The surface our binder covers is made of an exposed beta strand at the C-terminal end of the target, the long helix beside it, and a loop from near the N-terminus. The target is a DUF1257 domain-containing protein from an unclassified Spirulina, and its partner is a 94-residue minibinder.

Here is the target: MSHFSTLRTKITDVETLKSSLQALGITTKTNADVRGYHGQQVRADLVAVLDGDYDLGWSANSDGTYDLIADLWGVAKKHNQTELINSINQKYAVNKTLAEVQQRGLNNANVKLVVQ

And here is the starting binder: MEYDLDIVEGENSIELRLKEGDKVLATLSIDFPNPPDEKVLELLPEIVEIFIDRIAYYLNEEEDKEVTINVTWIKNGKRRRLKKVKRRYRRRRR

Predicted starting complex, target first:
């Protein structure tokens, strides 16, 4: 049995996700392998390269959403996986909101969004 | 669940504050280099809807509850109730 879990997310914009990971100081790779248990690997569209031997990955579904692919047990060895995933999702929501607001043509306005 | 959204109009700025009681949960700040003209201000209802739908949605995504948002416009320290917005945020994808 694979140690990789696949979890549906509400993410639809992989470029915003990539920017969000980078803003959190997380190294990213595209079209790369996600590291798992005993060096197992699964290909994903976007990979968050974490400290340790385990990564997070995301791959698109046919409906335009992205699934999270990871050996979460392995990720938990060095990270609070729930807190990490929540931080990523929150940063994504903030950045997606900013991008959509800026697309409305606020010409030269400085737009900032702070949560909490 | 009940929130307040304050829309604070300054001379060269608009600020949206999403609050739960006295606690500010999220702030969207728009600062203009010059006072915005009427055409820019006409975009504000759409911007308010984006903010409500994205941020309030994310904050309540795991609750299948109706969320009420009381929208107030604030200019020169004066408050004017604009509307009450109701949304149902629930898990759409499983």
């Amino acid at each position: 049995m694979s140690h990789f879990s696949t979890l549906r997310t509400k993410i639809t914009d992989v470029e915003t996700l990539k920017s969000s990971l980078q803003a959190l100081g997380i190294t990213t790779k595209t079209n790369a392998d996600v590291r798992g248990y005993h060096g197992q690997q699964v290909r994903a569209d976007l990979v968050a390269v974490l400290d340790g031997d385990y990564d997070l990955g995301w791959s698109a579904n046919s409906d335009g959403t992205y699934d999270l692919i990871a050996d979460l047990w392995g990720v938990a060895k060095k990270h609070n996986q729930t807190e990490l995933i929540n931080s990523i999702n929150q940063k994504y929501a903030v950045n997606k909101t900013l991008a959509e607001v800026q697309q409305r043509g606020l010409n030269n306005a400085n737009v900032k969004l702070v949560v909490q | 669940m009940e929130y307040d959204l304050d829309i604070v109009e300054g001379e060269n700025s608009i600020e949206l504050r999403l609050k739960e009681g006295d606690k500010v949960l999220a702030t969207l700040s728009i600062d203009f280099p010059n006072p915005p003209d009427e055409k820019v201000l006409e975009l504000l209802p759409e911007i308010v809807e984006i903010f409500i739908d994205r941020i309030a949605y994310y904050l309540n995504e795991e609750e299948d509850k109706e969320v009420t948002i009381n929208v107030t416009w604030i200019k020169n320290g004066k408050r004017r109730r604009l509307k009450k917005v109701k949304r149902r945020y629930r898990r759409r994808r499983r």

All the structures and binding effects here are model predictions, and experiments might show otherwise.

At the start, the binder's third strand pairs with that exposed strand, with backbone hydrogen bonds from L25, T27, S29 and D31 to target Q116, V114, K112 and N110. The binder's first helix lies against the target's helix. Each design is built on the best one so far, the incumbent, and compared with it. Replacements are always in the binder.

We begin with L28E/S29Y/E61D. Binder L28 rests on target L113, S29 pairs with target K112, and E61 grazes target K10. The design scores far below the incumbent, and no reliable binding arrangement emerges. A carboxylate in a hydrophobic contact is a plausible cause, though the three replacements cannot be separated.

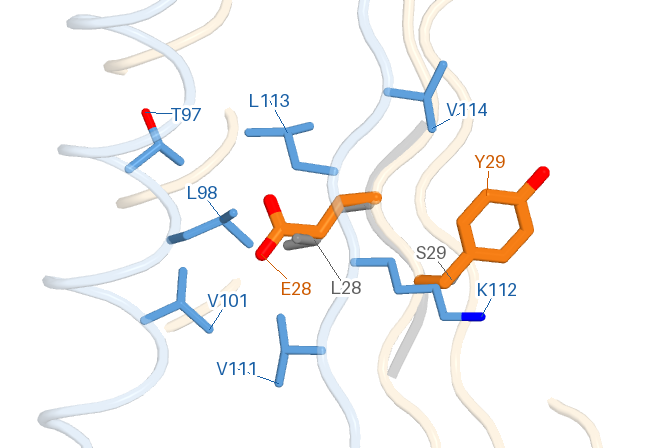
L28E and S29Y are laid onto the earlier pose near target V111, K112 and L113, with old side chains gray, new ones orange and target residues blue. These views use one predicted model apiece and draw its polar contacts as dashes; a bond that most other predictions lack is treated as absent in the text.

Next comes D31E/I50S/E61Q. D31 pairs with target N110, I50 lies against target V101, E100 and R104, and E61 skims target K10. This one also falls far below the incumbent, with its placement uncertain. Serine is small and polar, so it may leave a gap where isoleucine fills the space between the helices.

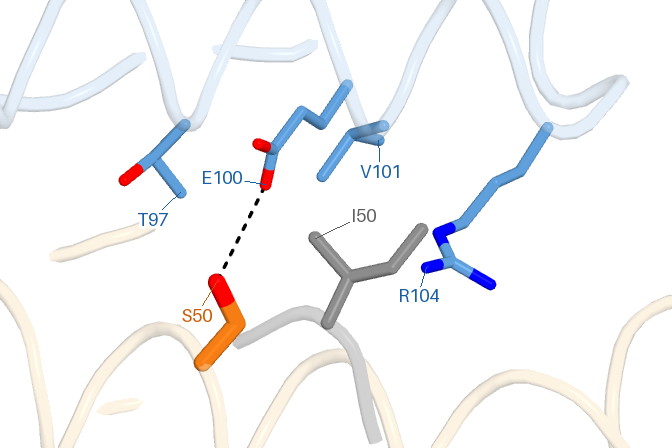
I50S is shown with target T97, E100, V101 and R104.

Now consider R54E. The arginine leans on target T97 and forms a salt bridge with target E100. Reversing its charge scores above the incumbent, and we carry R54E forward. The glutamate lies against target K96, while binder I50 gains contact with target T97 and binder I55 with target A93. A shorter, acidic side chain near a lysine may let the helices settle together, outweighing the lost salt bridge.

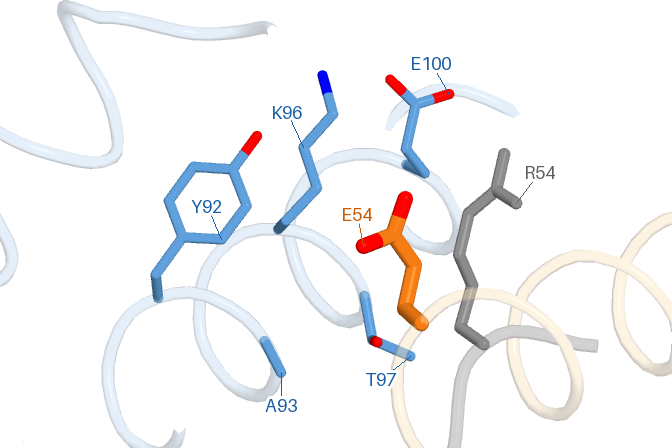
R54E is shown with target A93, K96, T97 and E100.

V40Y enlarges a residue early in the binder's helix, where valine only brushes target G105 and L106. It scores below the incumbent. Tyrosine does reach target L106, but binder I30 loses its own contact there, suggesting that the ring displaces useful packing.

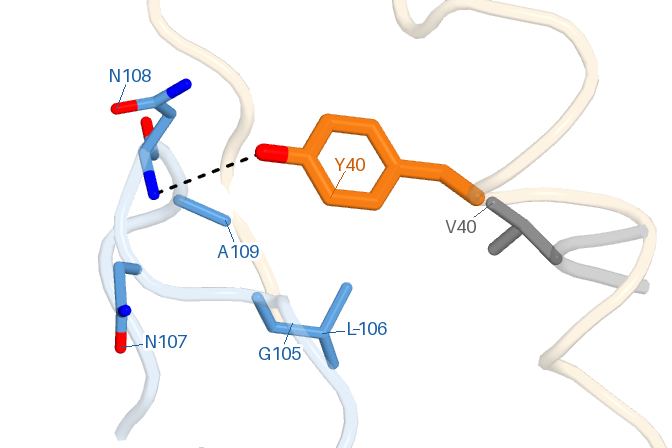
V40Y sits beside target G105, L106 and N107.

In L28I/D31S/Y58Q, we change the leucine on target L113, the aspartate paired with target N110, and a helix tyrosine that now touches target Q90 and V115. The result is far below the incumbent. I28 touches target V111 and L113, S31 keeps the backbone bond, and Q58 shifts to target N89. Packing rearranges elsewhere too, with binder I30, E54 and I55 losing target L106, K96 and A93, respectively. A poorer overall fit seems likely, but this design alone cannot assign the blame.

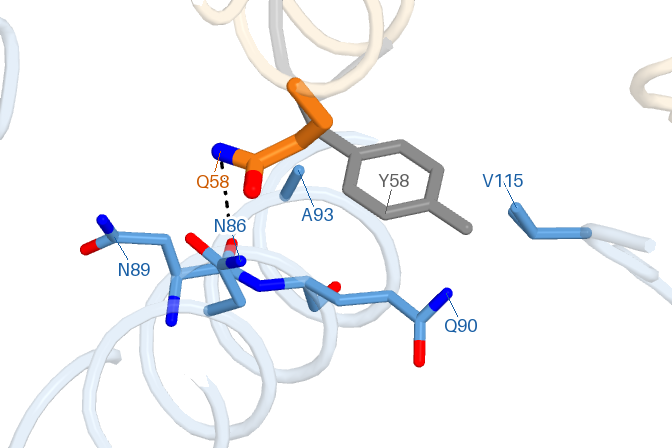
Y58Q appears among target N86, N89, Q90, A93 and V115.

Take T27F/L28Y/Y58D. T27 pairs with target V114, L28 meets target L113, and Y58 contacts target Q90 and V115. It scores far below the incumbent and cannot be placed with confidence. A ring may be too bulky at 28, and aspartate at 58 would offer little of tyrosine's packing surface.

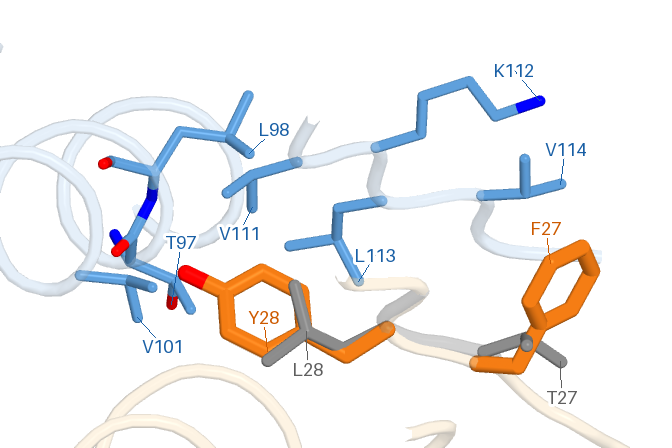
L28Y and T27F are laid onto the earlier pose near target V101, L113 and V114.

What about T27M/D31N/R93E? The two strand residues bond through their backbones to target V114 and N110, while R93, in the binder's tail, hardly reaches target R8. The design scores about level with the incumbent, which stays. Both backbone bonds survive, as they can when side chains change without disturbing the strand. E93 forms a salt bridge with target R8, but the combination brings no net gain.

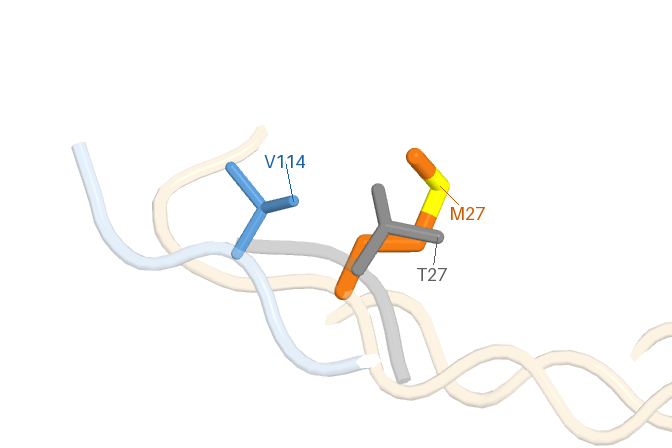
T27M is shown beside target V114.

L28I, by itself, swaps the leucine on target L113 for its isomer. It lands far below the incumbent. Isoleucine touches both target V111 and L113, so lost contacts do not explain this. Its branch lies closer to the backbone, which may fit poorly in this space. This replacement could also suffice to explain the drop with L28I/D31S/Y58Q.

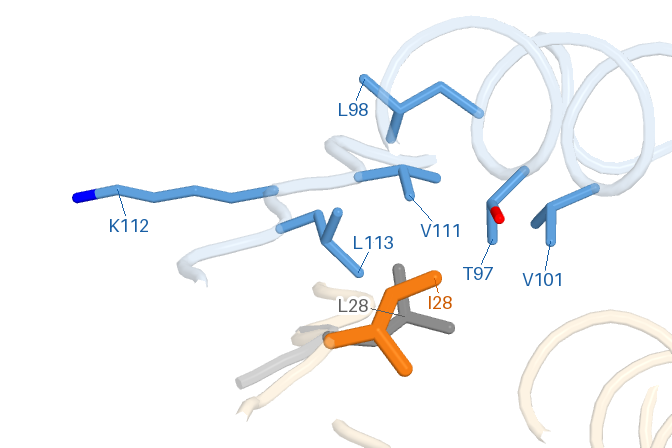
L28I is shown with target L98, V101, V111 and L113.

On the helix, we have A56L/Y57Q. A56 has no lasting target contact, while Y57 lies against target K10 and hydrogen-bonds to its backbone. The pair scores above the incumbent and takes its place. Q57 still touches target K10, without that bond. Binder R90 gains a backbone hydrogen bond to that lysine, Y58 bonds to target N86, and E54 reaches target T97, although I55 loses contacts. The benefit may come from neighbors settling differently, and either replacement could be responsible.

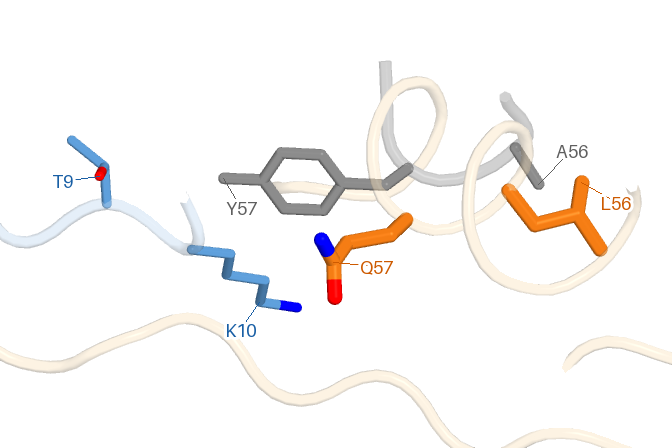
Y57Q and A56L appear with target T9 and K10.

L25W/R94F places aromatics at two edges, where L25 pairs with target Q116 and R94 grazes target T6 and L7. This comes out below the incumbent. W25 keeps the backbone bond, and F94 makes only glancing contact. Meanwhile binder Y58 gains target V115 but loses a hydrogen bond to target Q90, which may contribute to the decline.

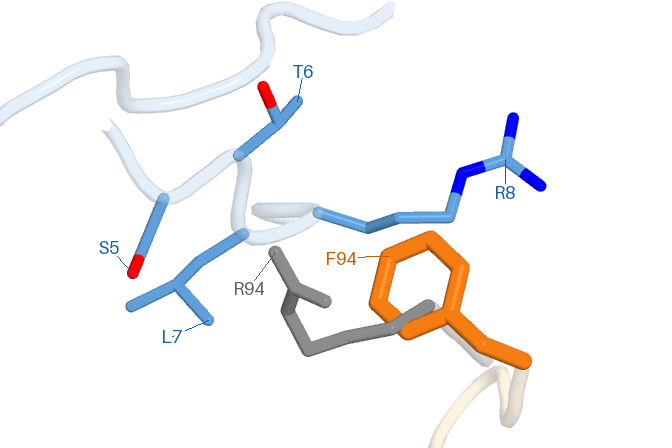
R94F is shown near target T6, L7 and R8.

With L28A/S29G, we shorten the residue on target L113 and its neighbor, which pairs with target K112. The design scores far below the incumbent, leaving no dependable pose. Alanine probably leaves a cavity, and glycine's flexibility may loosen the strand.

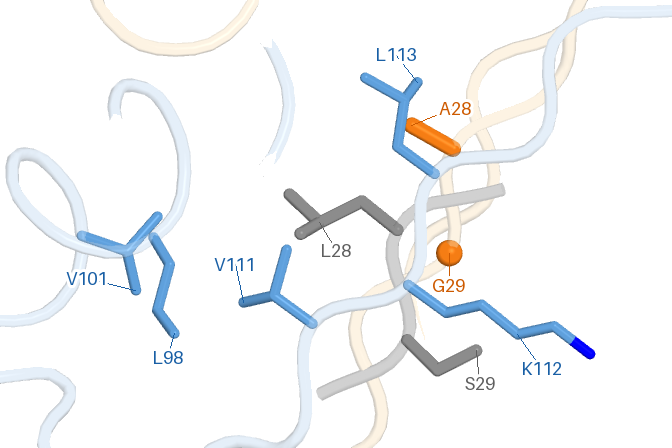
L28A and S29G are shown with target V111, K112 and L113.

Turn to L25F/L28M/Y58F. L25 pairs with target Q116 and L28 touches target L113. Y58 hydrogen-bonds to target N86 and Q90 while resting against N89, Q90 and A93. The trio scores below the incumbent. F25 keeps its pairing, M28 spreads across target V101, V111 and L113, and F58 shifts toward target K10, I11 and Y92. Without the hydroxyl, both hydrogen bonds at 58 disappear, and binder A26, I30 and R92 also lose contacts. Those losses may outweigh the new packing.

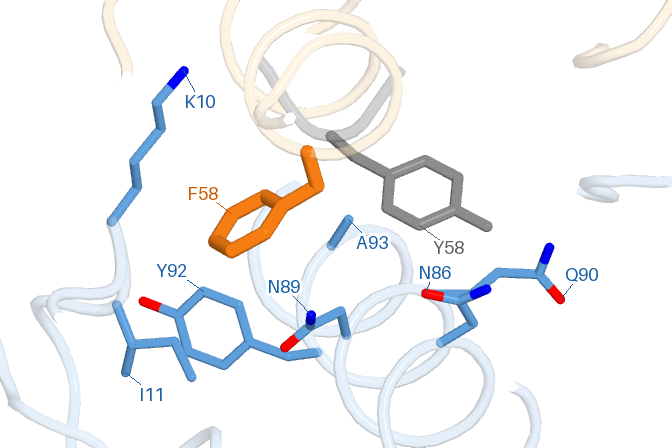
Y58F appears among target K10, I11, N86, N89, Q90 and Y92.

R92L changes a tail arginine that lies against target R8, K10 and T65, hydrogen-bonds to target T65 and the T9 backbone, and forms a salt bridge with target D63. It scores roughly even with the incumbent and is not adopted. Leucine simply rests on target T9 and K10. Perhaps removing a positive charge near target R8 offsets the lost polar bonds.

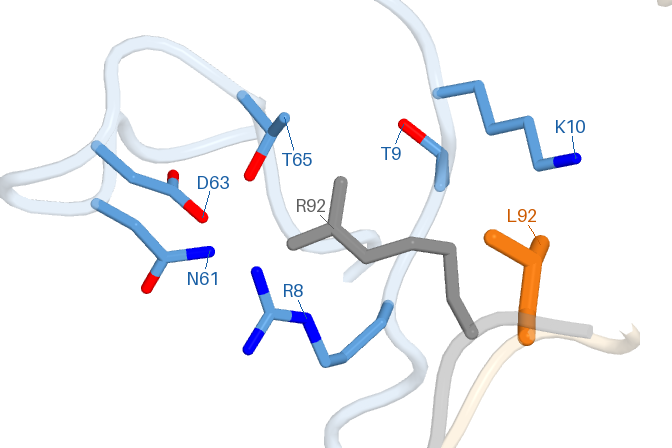
R92L is shown with target R8, T9, K10, D63 and T65.

V24I adds a carbon to a strand residue that scarcely meets target Q116. It scores neither clearly above nor below, so the incumbent stands. Isoleucine makes the same faint contact, probably too peripheral to matter.

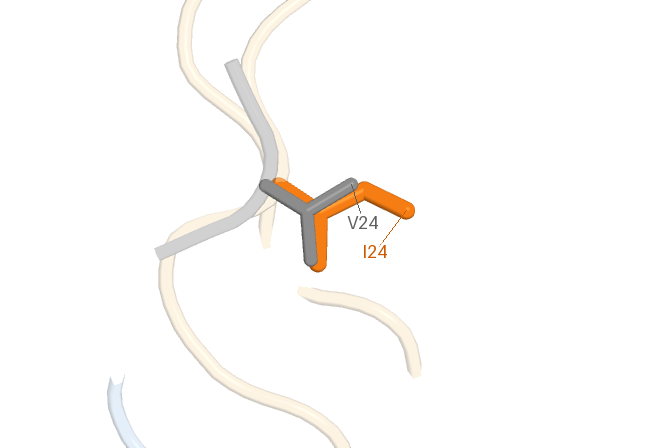
V24I is shown with no target residue close enough to draw.

Now take E61M/V85I/R92L. E61, in the loop after the helix, brushes target N89. V85, in the fifth strand, has no stable target contact, and R92 has its polar network around target T9, D63 and T65. This design scores above the incumbent, and all three replacements are kept. M61 settles against target N89, L92 against target R8 and K10, and binder Y58 adds packing with target N86. Since R92L alone is neutral, methionine's contact is an attractive explanation, though V85I or a combined effect remains possible.

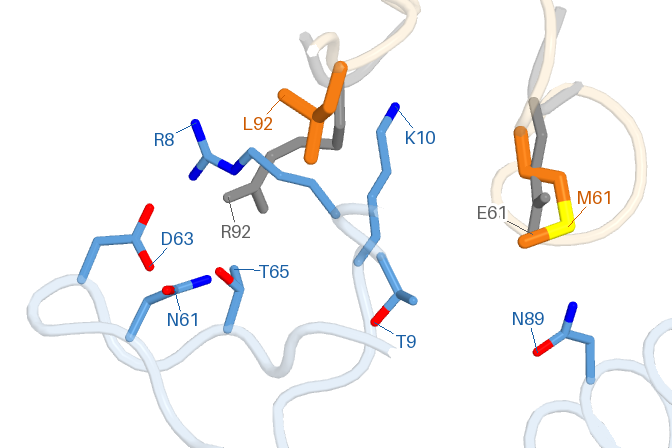
R92L and E61M appear with target R8, K10, D63 and N89.

Q57F/Y58R replaces the glutamine on target K10 and the tyrosine bonded to target N86 and Q90. It ends up far below the incumbent. F57 still touches target K10, but R58 finds no steady partner, and binder M61 loses target N89. A flexible, charged chain seems a poor substitute for the ring and hydroxyl.

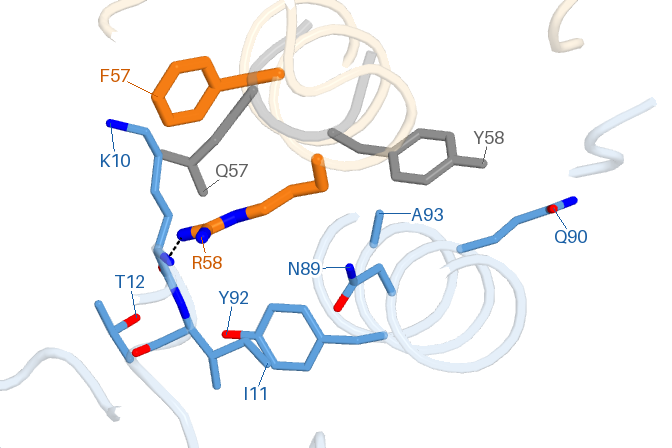
Y58R and Q57F are shown with target K10, N89, Q90 and A93.

Y58N/R90D changes that same tyrosine along with R90, which has a backbone hydrogen bond to target K10. Here the design scores far below the incumbent. N58 touches only target N89, D90 barely reaches target K10, and binder M61 again loses its contact. Asparagine can make hydrogen bonds but is probably too short for tyrosine's partners, and the loosened tail may add to the cost.

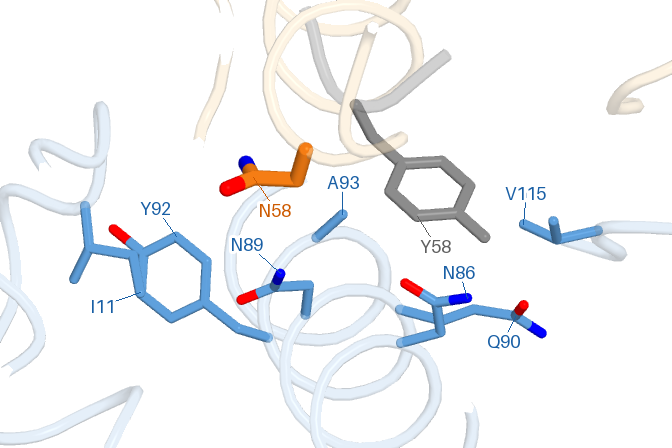
Y58N appears with target N86, N89, Q90 and A93.

Consider I47F/I50Y. I47 sits against target V101 and L106, and I50 against target T97, E100, V101 and R104. The pair scores far below the incumbent, with no trustworthy arrangement of the complex. Two rings may be more than the space between the helices can hold.

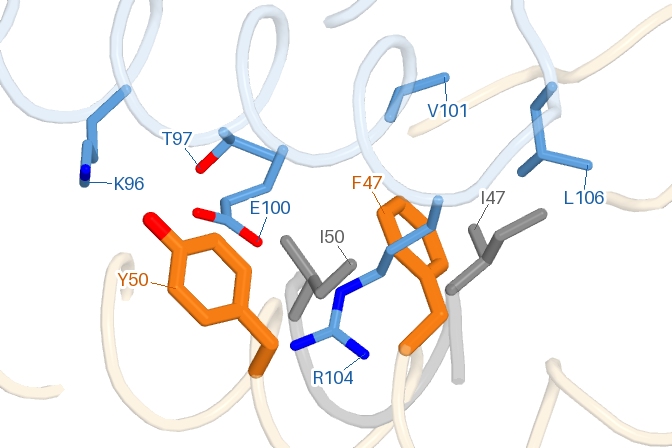
I50Y and I47F are shown with target T97, E100, V101, R104 and L106.

The best design overall therefore carries R54E/A56L/Y57Q/E61M/V85I/R92L. It scores far above the start, and its interface is predicted with confidence.

Its sequence is: MEYDLDIVEGENSIELRLKEGDKVLATLSIDFPNPPDEKVLELLPEIVEIFIDEILQYLNMEEDKEVTINVTWIKNGKRRRLKKIKRRYRRLRR

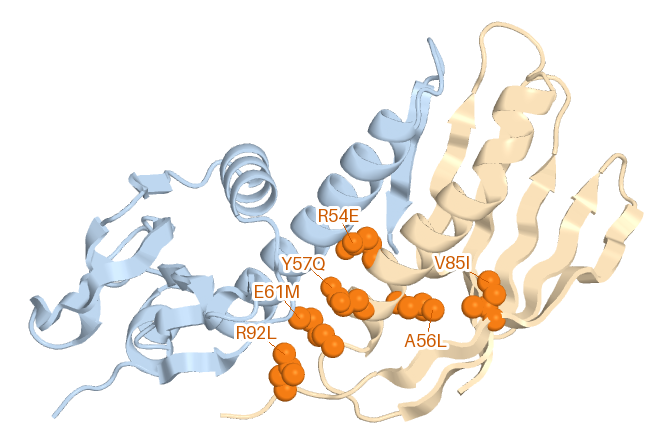
The whole final complex has the target in pale blue, the binder in pale orange, and side chains that differ from the start as orange spheres.

So what does this target want? The predictions favor a binder strand whose positions 25, 27, 29 and 31 pair with the target's exposed strand, with some side-chain freedom at 27 and 31. They favor leucine at 28, against target L113. Every design that changes it scores lower, even with isoleucine alone.

Along the binder's helix, they favor isoleucines at 47 and 50 around target V101, glutamate over arginine at 54 near target K96, and tyrosine at 58, which both packs and hydrogen-bonds at target N86 and Q90. Glutamine at 57 and methionine at 61 appear to suit target K10 and N89, with the tail lying along target T6 to K10. Among these helix and loop positions, only 54 has its preference established by a single replacement.

What the predictions advise against is shrinking, charging or greatly enlarging the central hydrophobic side chains, giving up the tyrosine at 58, and adding rings at the rim that disturb contacts already in place.